Sequence edits in a minibinder against a Caldilineaceae DUF2442 domain-containing protein

Target, DUF2442 domain-containing protein: MDRLLHPSSADIAGGYHTADPLTWPPEFVLAVTAVEHVAAHRLRLTFSDGYAREIDFEPFLTSSVHPQIRQFLDLENFLDFRLEDGDLVWGEYELCFAIADLYTGQL

Starting binder: SLRIKYLNDESLDLLIRLGRIKFPKVRNWEVEEWYREEYEGVTYVYFEFRSKKGKELTVMFSIDKEGDVSPIILRRQ

Modelled complex:
């Protein structure tokens, strides 16, 4: 089923999946469509173009000095996430990453 | 990617623009205030965005010593 591997990615080749979302055409909407807990602070994300990747959030969380961010080192708090309007969100936006940064894995 | 070496009026405007681009939810929101802090060689810059209806979100930028920027949204309160 090439469609699942090919949905919108052919039209966005040439750097749309790079670390610089400023080059993305404005008509393309990237969203997180699924999240799966793998282990510890690792989540597997699926995006609206069918791409999927695993992200380890622990390095970002441990490097932060802010209690609002560090609370998510507690696994119970970390696993209390949701998808809202294509964003991966903890709580009521207590923590939310740019989708392009999730896509590239560069937190 | 955006690199910031100095926090001046120009770089602060670039960070605000980046925040609106990376987080379309705040695209039309105003920045009420900003502040910064440094910890272990990393600069953290915070912009408090407020909608016309009074909703607030804070966009934090971490800027490493090379000037590379990584933004996230934090909810204020």
């Amino acid at each position: 089923m090439d469609r699942l591997l090919h949905p919108s990615s052919a039209d966005i080749a040439g750097g749309y999946h790079t670390a610089d979302p400023l080059t993305w055409p404005p008509e393309f909407v990237l969203a997180v469509t699924a999240v799966e807990h793998v282990a510890a602070h690792r989540l597997r994300l699926t995006f609206s173009d069918g791409y999927a990747r695993e992200i380890d959030f622990e390095p970002f969380l441990t490097s932060s000095v802010h209690p609002q961010i560090r609370q998510f080192l507690d696994l119970e708090n970390f696993l209390d996430f949701r998808l809202e309007d294509g964003d991966l969100v903890w709580g009521e936006y207590e923590l939310c990453f740019a989708i392009a940064d999730l896509y590239t894995g560069q937190l | 990617s955006l690199r910031i070496k100095y926090l001046n009026d120009e770089s602060l405007d670039l960070l605000i623009r980046l925040g609106r681009i990376k987080f379309p939810k705040v695209r039309n929101w105003e920045v009420e205030e900003w502040y910064r802090e440094e910890y272990e060689g990393v600069t953290y810059v915070y912009f408090e965005f407020r909608s016309k209806k009074g909703k607030e979100l804070t966009v934090m930028f971490s800027i490493d010593k090379e000037g590379d920027v990584s933004p996230i949204i934090l909810r204020r309160q």

All structures and effects on binding are computed predictions, and none has been tested experimentally.

Mutant 1. The starting binder, the first reference, receives Ile21Phe/Ile72Tyr/Arg75Ala. Ile21 contacts target Leu22; Ile72 contacts target Phe60, Ile69 and Phe97; Arg75 engages target Gln68 and Tyr93 and salt-bridges Glu92. Relative to the reference, the edits weaken the predicted interaction. The binder shifts, Phe21 only grazes target Leu5, Tyr72 keeps only Phe60, and Ala75 only its backbone bond to Tyr93. Reduced packing may contribute.

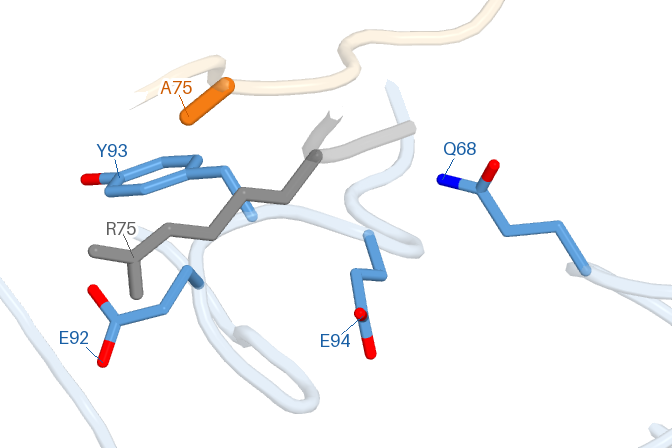
Arg75Ala beside target Gln68, Glu92, Tyr93 and Glu94, with the old side chain gray, the new orange and target residues blue. Throughout, dashed lines are the polar contacts of just the one model drawn; the discussion ignores those that don't recur across predictions.

Mutant 2. In Asp9Glu/Tyr35Phe/Tyr39Ile, only Tyr39, on the first strand, starts with a steady partner, target Val65. If these edits were made, binding would probably improve. Ile39 reaches both target Val65 and His66, and binder Glu40 and Val42 join it against Val65. The smaller hydrophobic residue may let this loop nestle closer, although its effect is not isolated. This becomes the reference.

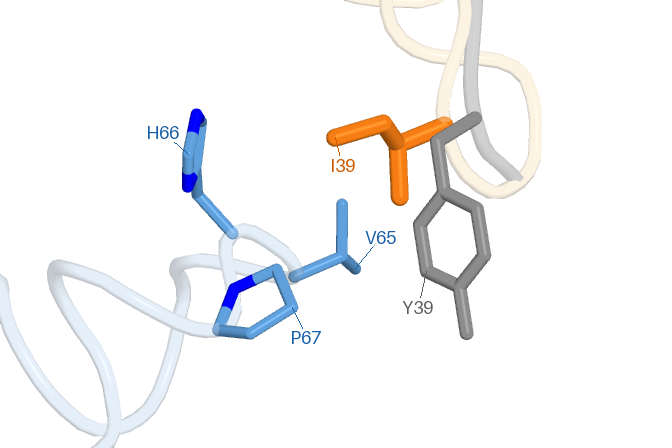
Tyr39Ile near target Val65, His66 and Pro67, with the old binder superposed on the new pose.

Mutant 3. Glu40Gln/Leu74Phe/Arg75Glu replaces residues now lying against target Val65, Glu94 and Tyr93, respectively. This mutant is expected to bind more tightly than the reference. In a shifted pose, Gln40 keeps Val65, Phe74 spans target His66, Gln68 and Ile69, and the backbones of binder Glu75 and Gln77 hydrogen-bond to Gln68. The broad ring plausibly covers this patch better. All three edits are carried forward.

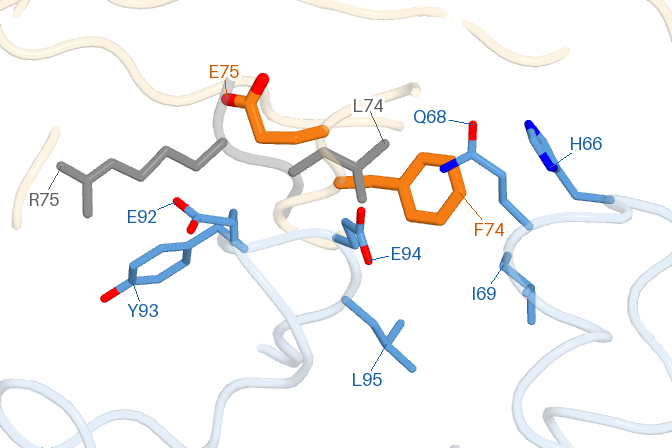
Leu74Phe/Arg75Glu with target His66, Gln68, Ile69 and Tyr93.

Mutant 4. Ile39Leu/Ile73Phe/Glu75Met alters Ile39, on target Val65 and His66; fourth-strand Ile73, on target Tyr93 and Cys96; and Glu75, on target Gln68 and Tyr93. The model suggests that the edits greatly hinder recognition. Leu39 keeps only His66, Met75 only its Tyr93 backbone bond, and Phe73 moves to target Ile69, losing the backbone bond to Cys96. The ring may be too bulky for that strand pairing.

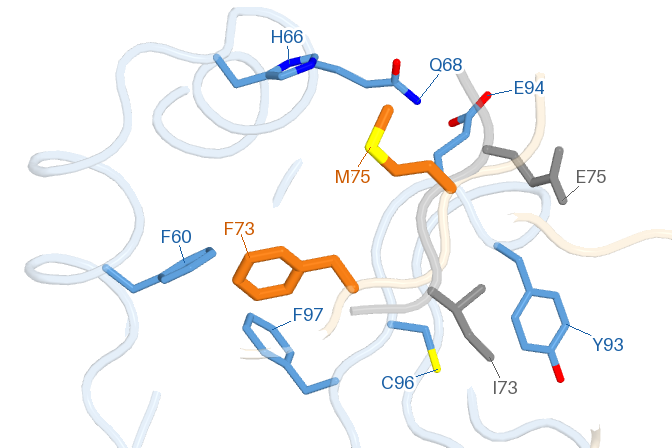
Ile73Phe/Glu75Met with target Gln68, Tyr93 and Cys96.

Mutant 5. Phe74Ile/Glu75Asp/Arg76Trp changes the ring on target His66, Gln68 and Ile69, the glutamate on target Gln68 and Tyr93, and an arginine grazing Gln68. Against the reference, the predicted interaction is much weaker. Ile74 retains only Gln68, Asp75 only Tyr93, and Trp76 finds no steady partner. Poorer coverage of His66 and Ile69 is one likely cause.

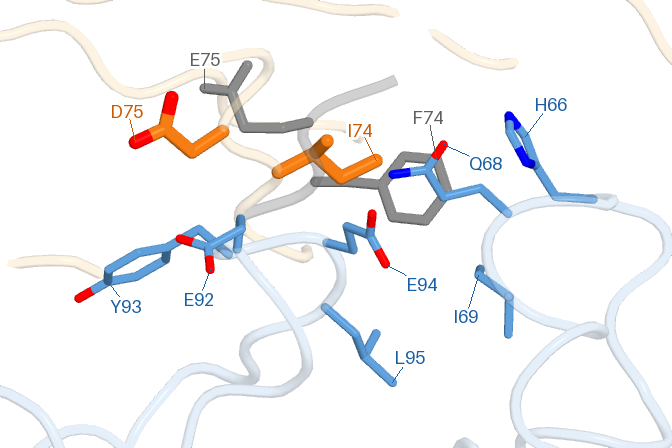
Phe74Ile/Glu75Asp with target His66, Gln68, Ile69 and Tyr93.

Mutant 6. Ile72Leu/Ile73Ser/Phe74Asp rewrites a stretch of the fourth strand that contacts target Phe60, His66, Gln68, Ile69, Tyr93, Cys96 and Phe97. With these edits, binding would probably be severely compromised. The binder cannot be placed reliably, so its new contacts are unknown. Serine and aspartate presumably remove needed hydrophobic surface.

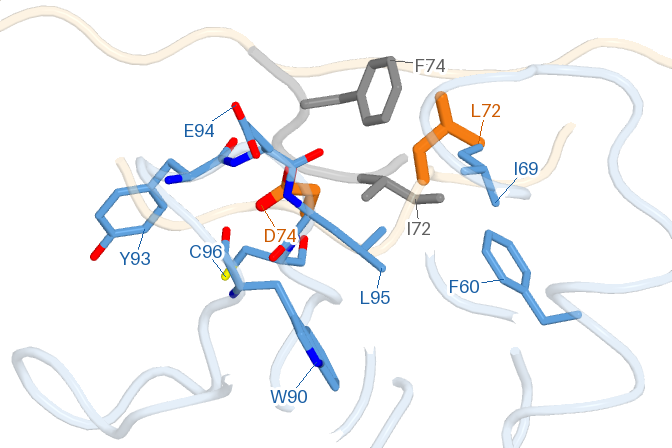
Ile72Leu/Phe74Asp overlaid on the reference pose, near target Phe60, Ile69 and Leu95.

Mutant 7. Arg27Tyr replaces a binder loop residue that has no lasting contact with the target. The mutant is expected to bind far less tightly than the reference. No dependable arrangement of the complex emerges, and the contacts do not explain the loss.

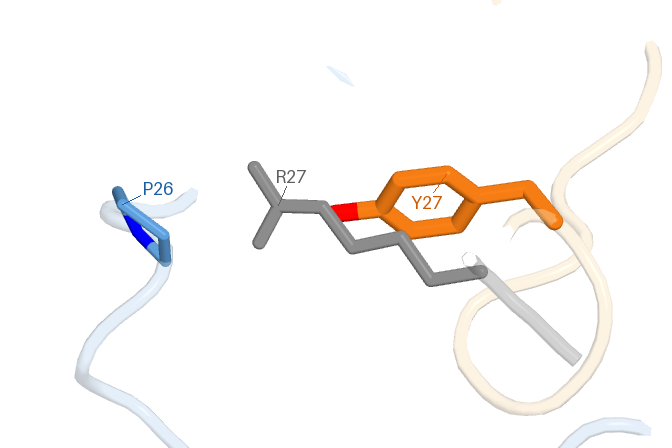
Arg27Tyr overlaid on the reference pose, near target Pro26.

Mutant 8. Gln40Arg changes a loop residue resting on target Val65. Modelling suggests that it strongly hinders recognition. Arg40 still meets Val65, but the pose moves and binder Gln77 loses its backbone bond to target Gln68. A long cationic side chain may suit this nonpolar spot poorly, though the local contacts reveal little.

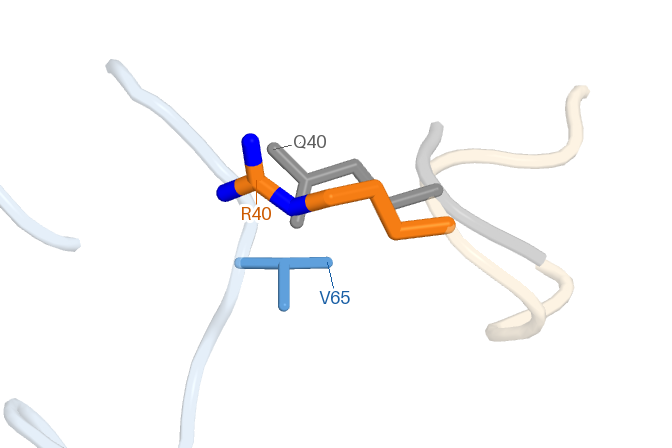
Gln40Arg beside target Val65.

Mutant 9. Leu18Tyr/Phe74Met/Glu75Arg edits a helix residue grazing target Leu22 and the pair covering target His66, Gln68, Ile69 and Tyr93. The predicted interaction is neither stronger nor weaker than that of the reference, which is kept. Tyr18 has no steady partner, Met74 preserves the phenylalanine's contacts, and Arg75 retains the backbone bonds while reaching target Glu92. Flexible, nonpolar methionine appears able to stand in for the ring.

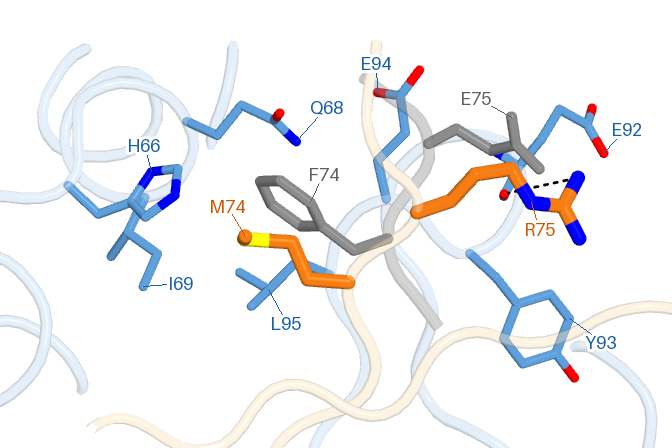
Phe74Met/Glu75Arg with target His66, Gln68, Ile69, Glu92 and Tyr93.

Mutant 10. Met60Trp/Ile72Val/Glu75Leu affects third-strand Met60, which brushes target His66 and Ile69; Ile72, on target Phe60 and Phe97; and Glu75, on target Gln68 and Tyr93. If it were made, binding would probably suffer greatly. Trp60 presses against His66 and Ile69, but Val72 makes only glancing contacts, and binder Ile73 and Leu75 lose their backbone bonds. The indole may push the fourth strand out of alignment.

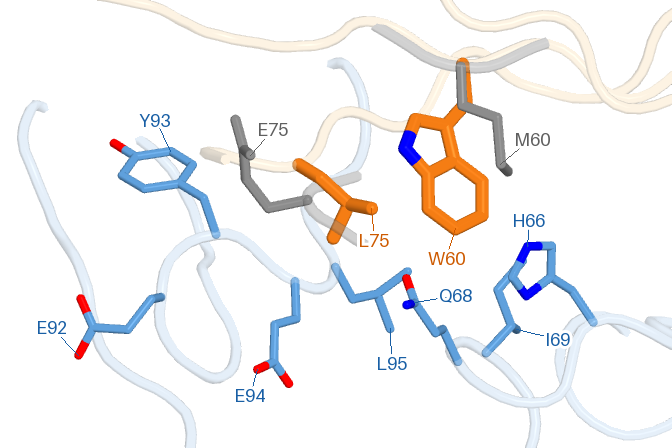
Met60Trp/Glu75Leu with target His66, Gln68, Ile69 and Glu94.

Mutant 11. Arg27Ala/Phe74Tyr/Glu75Gln changes the partnerless loop arginine and the pair on target His66, Gln68, Ile69 and Tyr93. This mutant is predicted to bind less tightly than the reference. Tyr74 hydrogen-bonds to Gln68 but leaves His66 and Ile69, while binder Gln75 and Gln77 release Gln68. The added hydroxyl may draw the ring away from its seat.

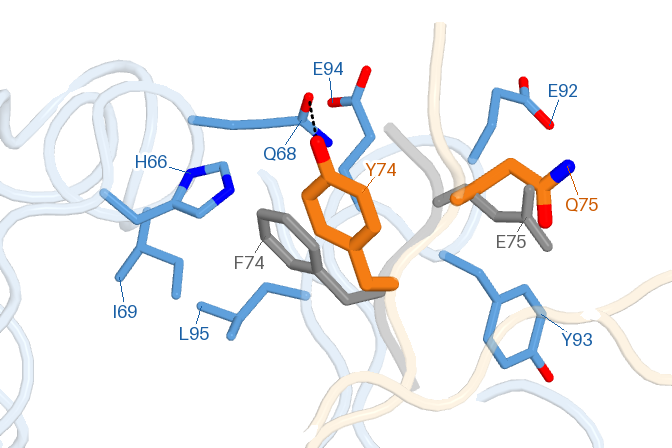
Phe74Tyr/Glu75Gln with target His66, Gln68, Ile69 and Tyr93.

Mutant 12. Pro71Met replaces a fourth-strand residue in faint contact with target Asp101. The model suggests that recognition is sharply hindered. Met71 settles on target Ala98, and binder Phe23 loses both Ala98 and target Phe97. The longer side chain seems to compete with Phe23 for the same surface.

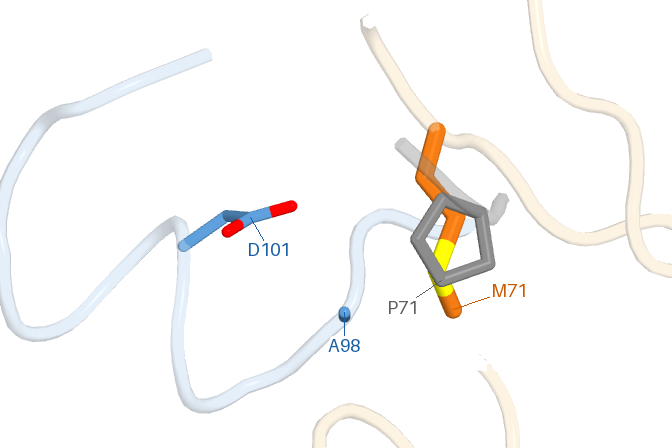
Pro71Met beside target Ala98 and Asp101.

Mutant 13. Tyr46Phe/Ile73Phe/Arg76Glu alters second-strand Tyr46, hydrogen-bonded to target His66; Ile73, on target Tyr93 and Cys96; and Arg76, skimming target Gln68. Relative to the reference, the computed interaction is far weaker, and no trustworthy pose results. Removing the Tyr46 hydroxyl and enlarging position 73 could both contribute.

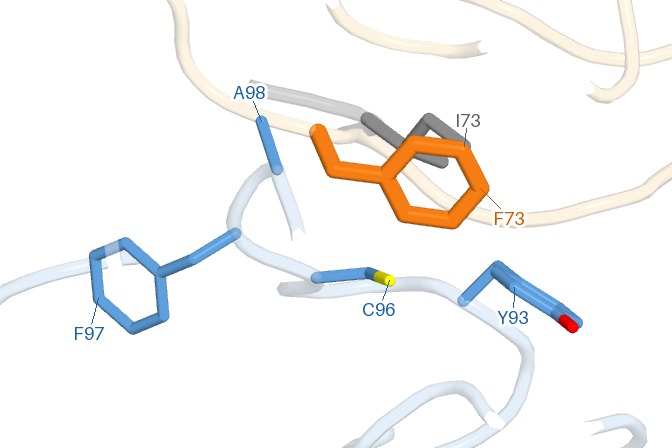
Ile73Phe overlaid on the reference pose, near target Tyr93, Cys96, Phe97 and Ala98.

Mutant 14. Phe23Val shrinks a loop residue lying against target Phe97 and Ala98. Were this edit made, binding would probably be badly compromised. The binder's placement becomes uncertain. Valine is likely too short to replace the ring, consistent with the loss seen when Phe23 disengages in mutant 12.

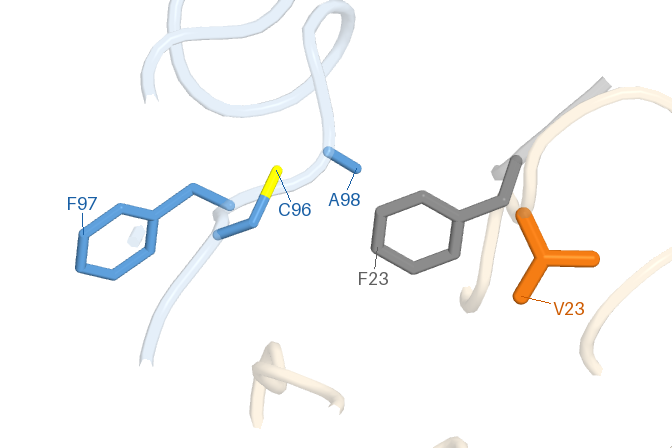
Phe23Val overlaid on the reference pose, near target Cys96, Phe97 and Ala98.

Mutant 15. Ile73Val trims one carbon from the side chain on target Tyr93 and Cys96. The mutant is expected to bind less tightly than the reference. Val73 keeps Tyr93 and the backbone bond to Cys96 but no longer packs against the cysteine, and binder Phe74 slips off target Ile69. Isoleucine apparently fills this site better.

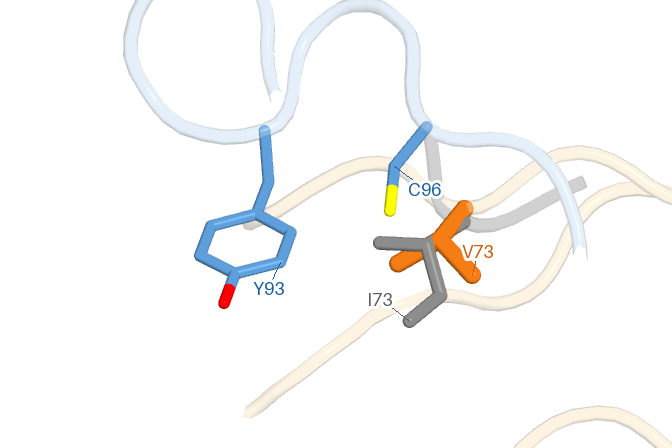
Ile73Val beside target Tyr93 and Cys96.

Mutant 16. Pro71Ser puts a small polar residue where proline grazes target Asp101. The model suggests that it enhances recognition. Ser71 only brushes target Phe97 and Asp101, but the pose adjusts: binder Met60 settles on target His66 and Ile69, and binder Ile72 reaches target Leu95. Binder Phe23 loses Phe97 yet keeps target Ala98. Serine may relieve proline's constraint on the strand without methionine's bulk. This becomes the reference.

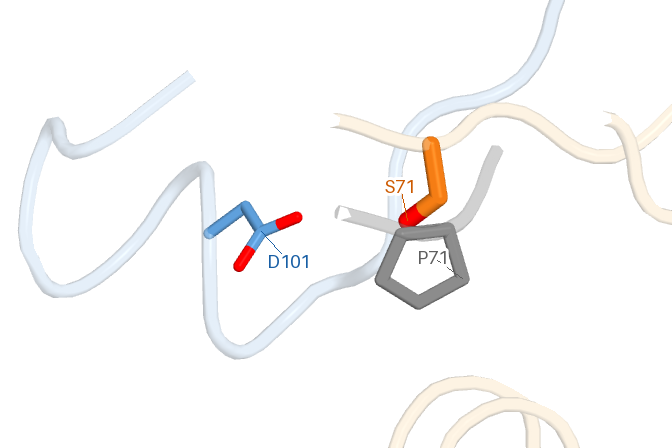
Pro71Ser beside target Asp101.

Mutant 17. Gln40Met/Leu57Ile/Glu75Asp changes Gln40, on target Val65, and two residues against target Tyr93: Leu57 in the third strand and Glu75. Compared with the reference, the predicted interaction is much weaker. Met40 keeps Val65 and Asp75 keeps its backbone bond, but neither Ile57 nor Asp75 packs against Tyr93. Uncovering that ring is a plausible cause.

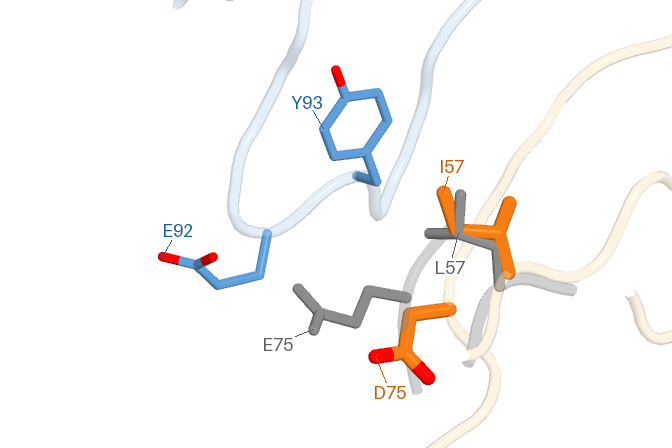
Leu57Ile/Glu75Asp with target Glu92 and Tyr93.

Mutant 18. Ile39Leu/Tyr46Met/Phe74Asn replaces Ile39, on target Val65; Tyr46, bonded to target His66; and Phe74, now on target Gln68 and Glu94. If these edits were made, binding would probably be greatly impaired. Leu39 holds Val65, but Met46 has no steady partner and Asn74 only skims Gln68 and Glu94. The lost hydrogen bond and ring packing may both matter.

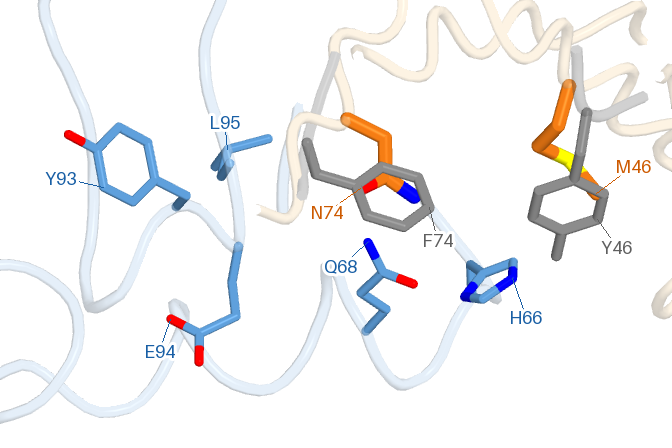
Tyr46Met/Phe74Asn with target His66, Gln68 and Glu94.

Mutant 19. Gln40Ile/Tyr44His/Ile73Asn alters Gln40, on target Val65; second-strand Tyr44, on target Val65 and His66; and Ile73, on target Cys96. The mutant is predicted to bind far less tightly than the reference. Ile40 and Asn73 keep those contacts, but His44 loses Val65, and target Tyr93 loses its packing with binder Leu57 and its backbone bond to binder Glu75. More polar residues may fit these surfaces poorly.

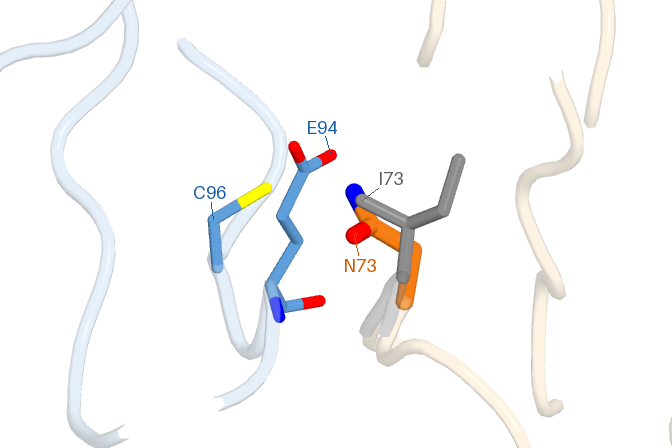
Ile73Asn beside target Glu94 and Cys96.

The best design overall is mutant 16, which carries Asp9Glu/Tyr35Phe/Tyr39Ile/Glu40Gln/Pro71Ser/Leu74Phe/Arg75Glu. It is predicted to bind far better than the starting binder, and its interface is modelled with confidence.

Final binder: SLRIKYLNEESLDLLIRLGRIKFPKVRNWEVEEWFREEIQGVTYVYFEFRSKKGKELTVMFSIDKEGDVSSIIFERQ

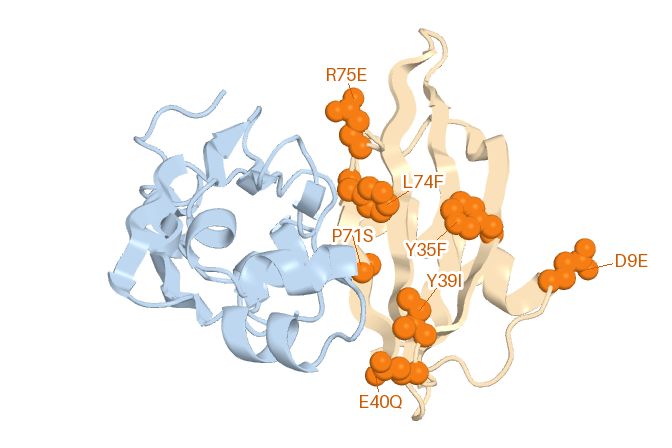
The final complex, with the target pale blue, the binder pale orange and side chains differing from the start as orange spheres.

The predictions favor a binder whose fourth strand and adjoining loop pair with the target backbone, position 73 with Cys96 and position 75 with Tyr93. Along this stretch they favor small serine at 71, isoleucine at 72 and 73, and phenylalanine, or possibly methionine, at 74. Glutamate and arginine both appear acceptable at 75, suggesting that charge is secondary there. Around this core, binder Ile39, Gln40, Val42 and Tyr44 enclose target Val65, while binder Tyr46 and Met60 offer target His66 a hydroxyl and nonpolar packing. Binder Leu57 covers target Tyr93, and binder Phe23 lays a ring on target Ala98. Binder Lys22 and Lys25, never edited, form salt bridges with target Asp101 and Asp87.

Single edits in the binder argue against valine at 23 or 73, methionine at 71, arginine at 40 and, for unclear reasons, tyrosine at 27. Less directly, because the edits come in combination, the predictions disfavor large rings at 60, 72 or 73, polar residues at 73 or 74, aspartate at 75 and removal of the Tyr46 hydroxyl.